# Mutating a minibinder against phage baseplate assembly protein V

The target is phage baseplate assembly protein V from Photorhabdus heterorhabditis.

Target sequence: TLGLLPETEQVVPPVKELHVGIVEKYQRDSQSLGRIPVKIPALNLTNGTLFARLGKPYASHESGFCFYPEPGDEVIISFFDGDPRFPVILGSMHNPKNKAPLEPSEKNPVKTLVIKQGENQQAFIFDNKDQTLTLHSGKNKLSLQQDKDITLNSAKNLITQAQEIKIEAQKSLSAAGKSGVDIKGAKINLTQ

Starting binder: GLSSEEIQKKVKKLIKKYKKAKKKDKYEYLLDIGLLAGEDLDYYKELRDKLVKILKNNFTKKEVQYLYIIATQYFHDKGIDAIPELSEIYLEVI

This is the structural model for those sequences.
């Protein structure tokens, strides 16, 4: 099938209310729809699992958002046509156990996408206090400050490979290596 | 395939286990009863009033609404054709 909702006869009033679900340990979806196992915390049942499809901002052929919730995450559940057979997750929520990386504030100057696991952090940060866009993985960082500096910092090696590399400065170009600078090529032209 | 008599015997045993179980575990037995009885729709229709009473005596209307949602998907995933009949039992309680 093309994934369209089947035509159904409703023998019960539609399930129109939003519901809270808690994501459970992942298991294989018997219908291969990428469904997420969730429980309804209000029931407190040993075997009360629903398998819900994940609504995404963009999902196309081999393209889209793949941000699956973690076990324990709190999610918002609705149902296609109010049909209890076809639950869908509309989104996830932070809470006291799963706190957000940022809190809302009066000026609200920072927006971010953060993935953190213990001490490991990867982030994409829009910061309008300093008008800076930052991408980092731990200490490795690429920063773009609006109409000012672009900075690339590496905790270890910075490796650049291409068919052609062009570096030009309107004033000066400086290169330094404390342990040395190696320059190799079939031709090395230094002109004034 | 189980005969109707085998299904009825197994369902009666499950109802006994259901009555002894703690509330949080009772639902598992109701799902098992639904799966077996769904293979014998004439018997399942005979159980209707008993199943309605079981749900009314052990769960609130709100709990039954959620149990209906879970059971409906569970049976659909297993290809059980008795979804409308199962729905009628839960809906009578709601």

Every structure and binding outcome here comes from computation rather than experiment.

## Trial 1: Y44→F

Q: Binder Y44, in helix 3, makes no lasting target contact. Is Y44→F predicted to harm or help the complex?

A: It helps, and this variant becomes the template, the running best on which trials build. F44 makes no lasting contact either, so the interface does not explain the gain.

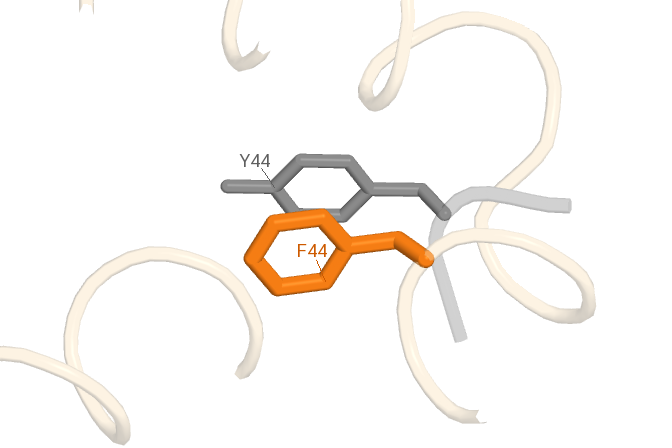
Y44→F has no target residue near enough to draw; close-ups show old side chains in gray, new ones in orange and target residues in blue. Here and below, any dashes link polar atoms that lie close in one sampled model; the text counts only contacts that most of the models share.

## Trial 2: E63→A/Y68→P

Q: In helix 4, binder E63 rests against target L43, and Y68 against target V12 and P84. True or false: E63→A/Y68→P would boost predicted affinity.

A: False; it falls sharply, and the template stays. No reliable binding position emerges. Proline may disrupt the helix, though neither mutation is tested alone.

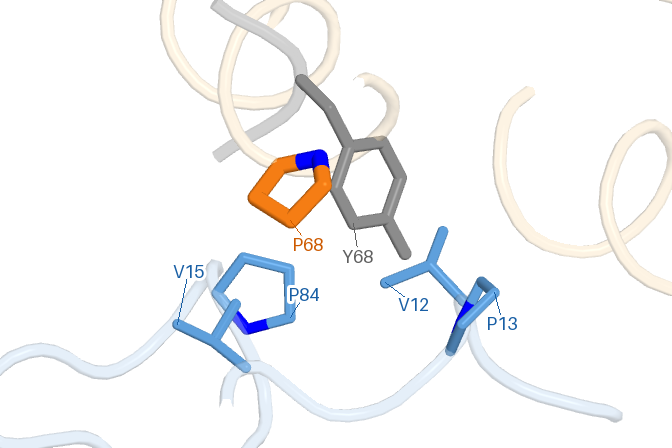
Y68→P with target V12, P13, V15 and P84.

## Trial 3: L91→N

Q: Binder L91, in helix 5, grazes target P13. Is L91→N a predicted gain-of-affinity mutation?

A: No, it greatly reduces affinity and is dropped. The binder's placement becomes uncertain. So light a contact hardly explains this; leucine may also support the binder's fold.

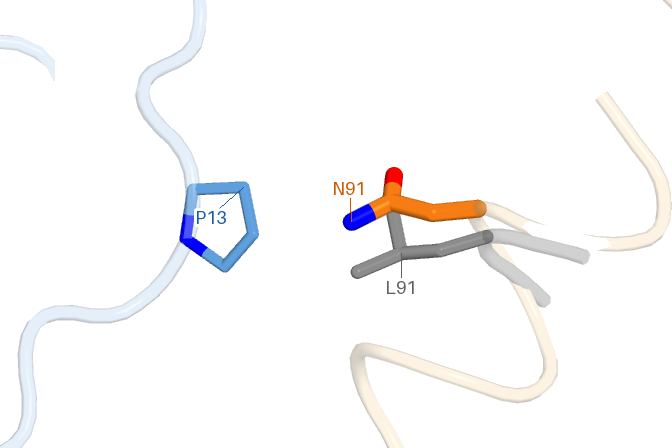
L91→N, laid onto the template's pose, with target P13.

## Trial 4: Y66→M/T72→N

Q: Binder Y66 lies against target H19, I40 and L43 and hydrogen-bonds to H19, while T72 meets target P84 and R85. Would Y66→M/T72→N be expected to lose grip?

A: Yes, its grip loosens, so the template stands. The model finds no dependable pose. Losing the aromatic ring may matter, but so may the change at 72.

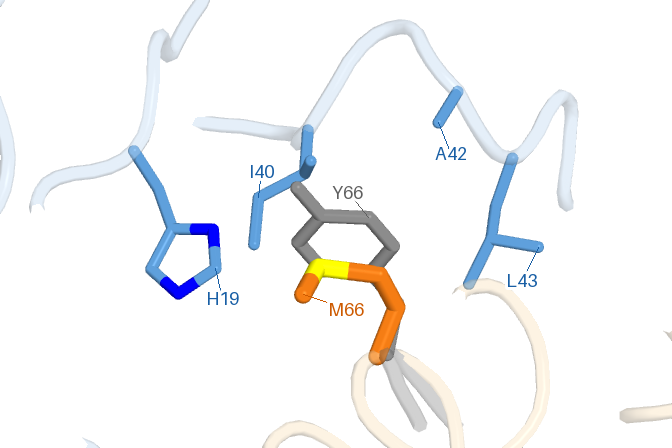
Y66→M with target H19, I40, A42 and L43.

## Trial 5: D25→E

Q: Binder D25, in helix 2, hydrogen-bonds to target T46. Is D25→E harmful or helpful to the modelled complex?

A: Neither; it is roughly neutral and is not kept. The longer E25 holds no steady contact, suggesting that this bond contributes little.

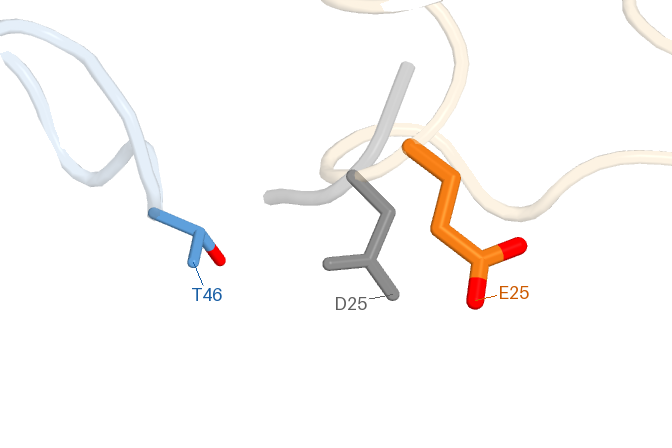
D25→E with target T46.

## Trial 6: L31→D/Y66→W

Q: Binder L31 brushes target N47, and Y66 covers target H19, I40 and L43. True or false: L31→D/Y66→W would raise predicted affinity.

A: False; it stays about level, as does the template. D31 loses contact, while W66 gives up the H19 hydrogen bond but keeps the packing and reaches target F79. Binder Y27 gains target N47 and G48, and Y68 loses target P84. Gains and losses may cancel.

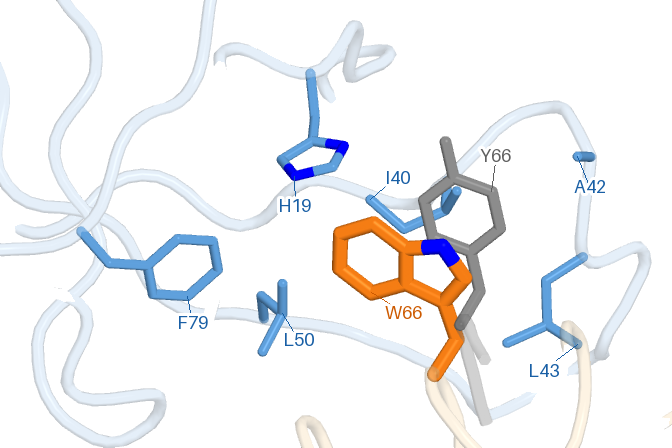
Y66→W with target H19, I40, A42, L43, L50 and F79.

## Trial 7: E63→D/I70→G

Q: Binder E63 touches target L43, and I70, also in helix 4, sits against target G48 and L50. Does E63→D/I70→G improve computed affinity?

A: No, it lowers it greatly, and the pair is discarded. No convincing pose remains. Glycine removes a hydrophobic side chain and tends to weaken helices, a plausible cause, although D63 may contribute.

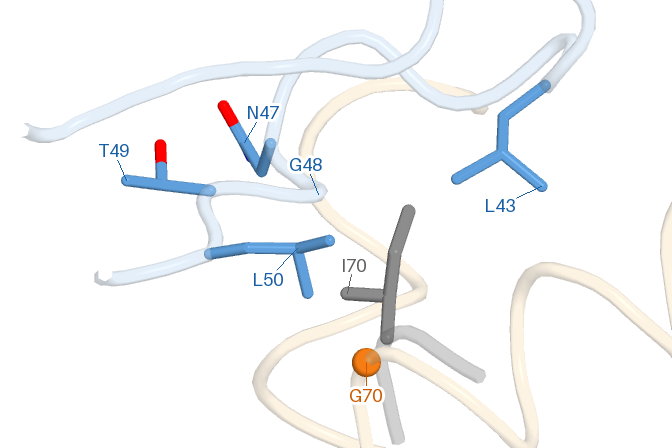
I70→G with target L43, N47, G48, T49 and L50.

## Trial 8: Y27→L/Q73→Y

Q: Binder Y27 leans on target L45. Binder Q73 contacts target L50, F51, R85 and P87, hydrogen-bonding to the F51 and R85 backbones. Would Y27→L/Q73→Y loosen the predicted grip?

A: No, it tightens greatly, giving a new template. L27 only skims target L43 and L45. Y73 lies against L50, R85 and P87 and keeps the F51 backbone bond; its ring probably suits this largely nonpolar patch. Binder E28 gains packing on L45 and takes over bonding to target T46 from K24 and D25. This trial alone cannot divide the credit.

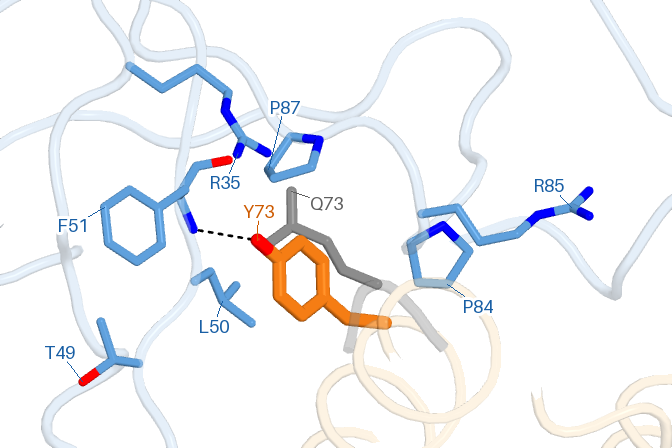
Q73→Y with target R35, T49, L50, F51, P84, R85 and P87.

## Trial 9: E63→Y/Y68→W

Q: Binder E63 now just reaches target L43. Binder Y68 covers target P13, V15 and P84 and bonds to the P13 backbone. Is E63→Y/Y68→W predicted to harm or help?

A: It is very harmful and is rejected. The pose shifts: Y63 still only grazes L43, W68 keeps just P84, and binder E28 and Q65 lose hydrogen bonds to target T46 and E17. Tryptophan may fit poorly here, though Y63 could share the blame.

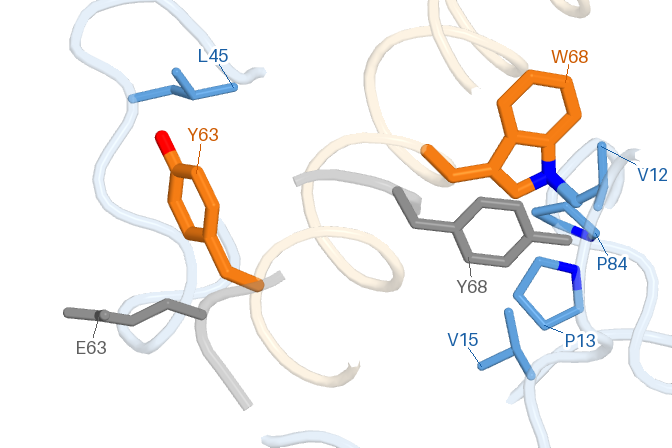
Y68→W/E63→Y with target V12, P13, V15, L45 and P84.

## Trial 10: Y73→Q

Q: Binder Y73 contacts target L50, R85, P87 and the F51 backbone. True or false: Y73→Q would boost modelled affinity.

A: False; it drops steeply, so Y73 stays. The pose becomes unreliable. Because binder L27 is still present, that mutation alone cannot deliver the gain of trial 8, which depends on the tyrosine.

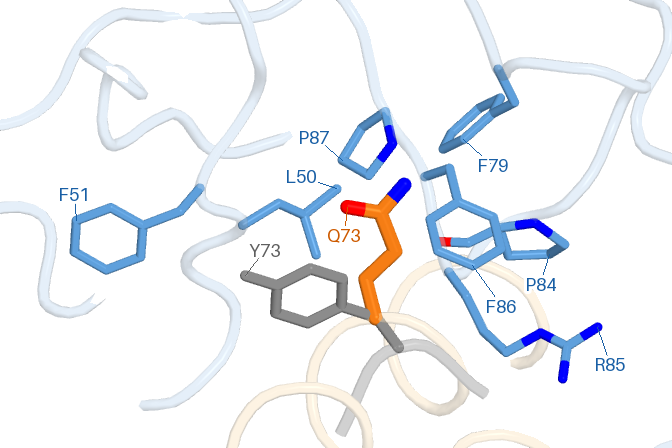
Y73→Q, laid onto the template's pose, with target L50, F51, F79, P84, R85, F86 and P87.

## Trial 11: I69→V

Q: Binder I69, in helix 4, nestles among target V15, H19, I40, F79 and P84. Is I69→V a predicted gain-of-affinity mutation?

A: No, it reduces affinity, and I69 is retained. Valine, one carbon smaller, loses H19 and I40, although binder Y74 gains packing on target T49. It probably underfills this hydrophobic site.

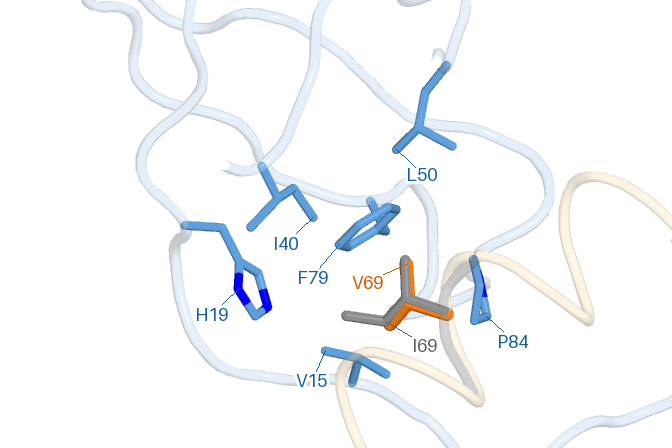
I69→V with target V15, H19, I40, L50, F79 and P84.

## Trial 12: Y73→L

Q: Binder Y73 spans target L50, R85 and P87 while bonding to the F51 backbone. Would Y73→L be expected to lose grip?

A: Yes, by a wide margin, so the template holds. L73 keeps L50 and R85 but loses P87 and the bond. Hydrophobicity alone seems insufficient; with trial 10, this points to a large ring.

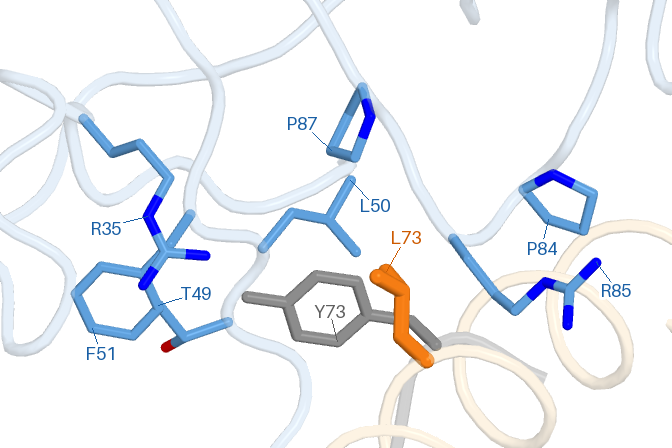
Y73→L with target R35, T49, L50, F51, P84, R85 and P87.

## Trial 13: G34→V/Q65→L

Q: Binder G34 has no regular target contact, and Q65 hydrogen-bonds to target E17. Is G34→V/Q65→L harmful or helpful in the model?

A: Neither; it is about neutral and is set aside. V34 stays out of contact, and L65 trades the bond for packing on target V15. Binder L31, L35 and Y66 gain contacts while E28 and Y74 lose some, perhaps balancing out.

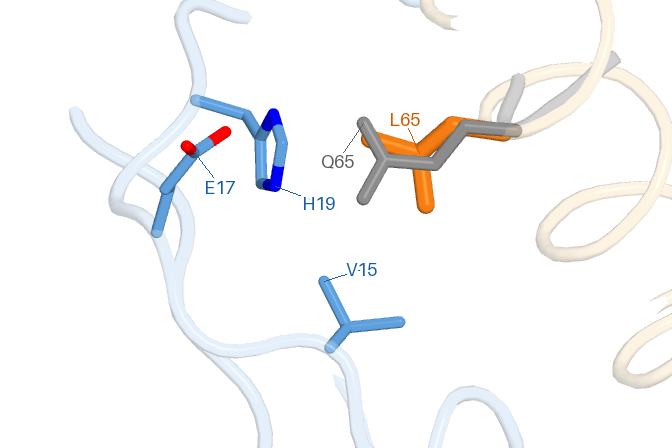
Q65→L with target V15, E17 and H19.

## Trial 14: Y73→W/Y74→K

Q: Binder Y73 engages target L50, F51, R85 and P87. Binder Y74 rests on target N47 and G48 and bonds to the N47 and T49 backbones. True or false: Y73→W/Y74→K would boost predicted affinity.

A: True, it goes up, and this becomes the template. W73 swaps the F51 hydrogen bond for packing on F51 and keeps the other three contacts. K74 retains both backbone bonds and adds another bond to N47. Binder L31 gains packing on N47, while E28 loses a bond to target T46. The broader ring and the lysine's amine could each help; neither is isolated.

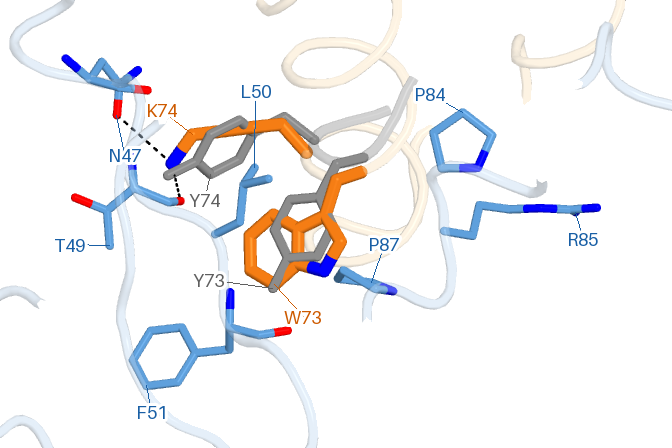
Y73→W/Y74→K with target N47, T49, L50, F51, P84, R85 and P87.

## Trial 15: I70→K

Q: Binder I70 presses against target G48 and L50. Does I70→K improve computed affinity?

A: No, it cuts it severely and is not adopted. The model cannot place the binder confidently. A charged side chain is probably a poor partner for this nonpolar surface.

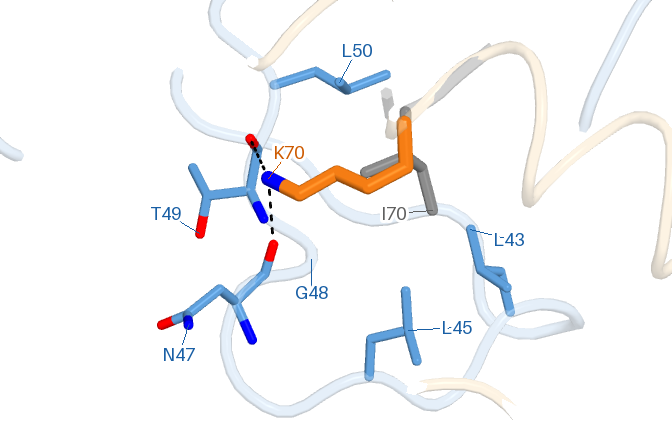
I70→K with target L43, L45, N47, G48, T49 and L50.

## Trial 16: I70→R/S87→N

Q: Binder I70 covers target G48 and L50, and S87, in helix 5, touches target P13. Would I70→R/S87→N loosen the predicted grip?

A: Yes, greatly, leaving the template unchanged. N87 still touches P13. R70 loses L50 and bonds to the target's N47 and T49 backbones, while binder K74 loses N47. New contacts from binder H76 to target F86 and binder D81 to target R85 apparently cannot compensate. Lost hydrophobic packing would fit all three replacements at 70, though N87 may contribute here.

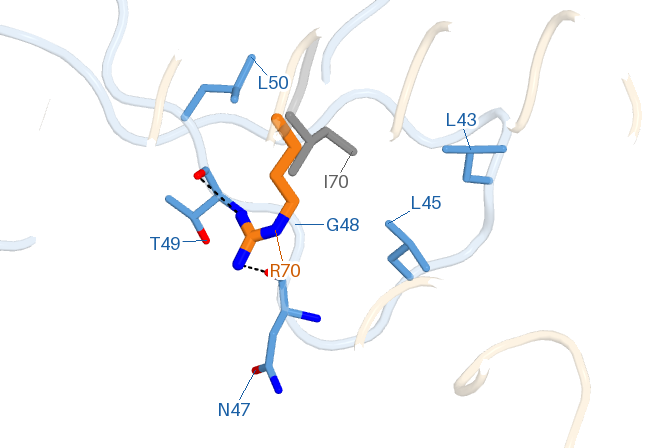
I70→R with target L43, L45, N47, G48, T49 and L50.

## Trial 17: E63→D/Q65→V

Q: Binder E63 lightly touches target L43, and Q65 bonds to target E17. Is E63→D/Q65→V predicted to harm or help?

A: It is very harmful and is dropped. D63 still brushes L43, but V65 loses contact. Binder L31, K74 and Y90 shed contacts, while E28, Y68 and H76 gain some. Trial 13 loses the E17 bond without a net penalty, so that loss alone seems insufficient. Aspartate and valine both favor helices less than the residues they replace.

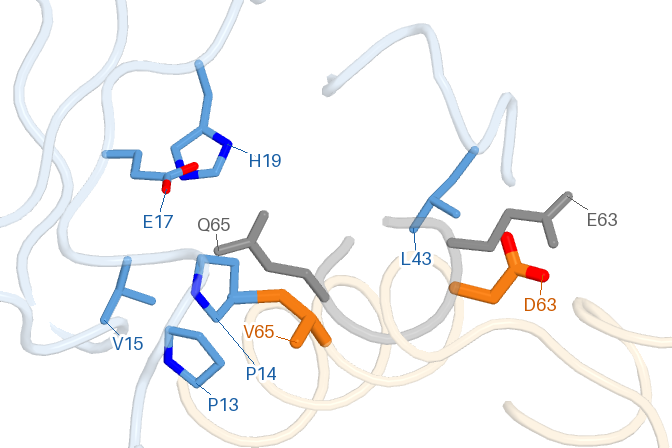
Q65→V/E63→D with target P13, P14, V15, E17, H19 and L43.

## What this target wants from a binder

The best design comes from trial 14 and carries Y27→L/Y44→F/Q73→W/Y74→K. It has a confidently modelled interface and is predicted to bind far better than the start.

Final binder: GLSSEEIQKKVKKLIKKYKKAKKKDKLEYLLDIGLLAGEDLDYFKELRDKLVKILKNNFTKKEVQYLYIIATWKFHDKGIDAIPELSEIYLEVI

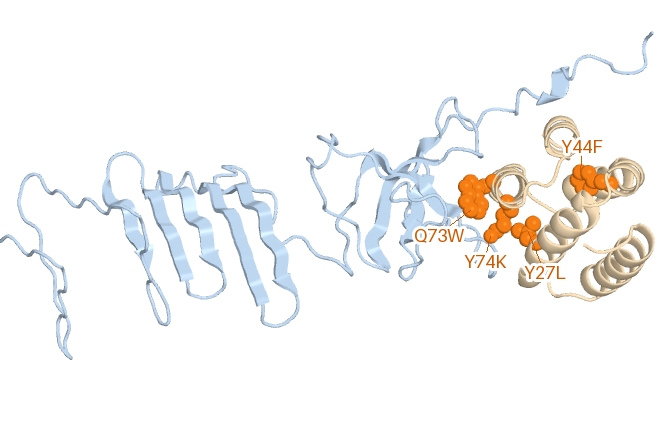
The whole final complex, with the target pale blue, the binder pale orange and side chains that differ from the start as orange spheres.

Binder helix 4 carries most of the interface. The predictions favor a large aromatic at 73, against target L50, F51, R85 and P87, and isoleucine at both 69 and 70, against target V15, F79 and P84 and target G48 and L50, respectively. They are also consistent with an aromatic at 66 near target H19, I40 and L43, tyrosine at 68 beside target P13, and a hydrogen-bond donor at 74 for the target's N47–T49 loop. At the edges, binder E28 bonds to the same loop, and L91 is worth keeping near target P13. F44 helps without a lasting target contact.

The predictions disfavor glutamine or leucine at 73, valine at 69, positive charge at 70 and asparagine at 91. Proline or glycine in helix 4, and every replacement of binder E63, also fare badly, though only in paired mutations that leave the cause uncertain.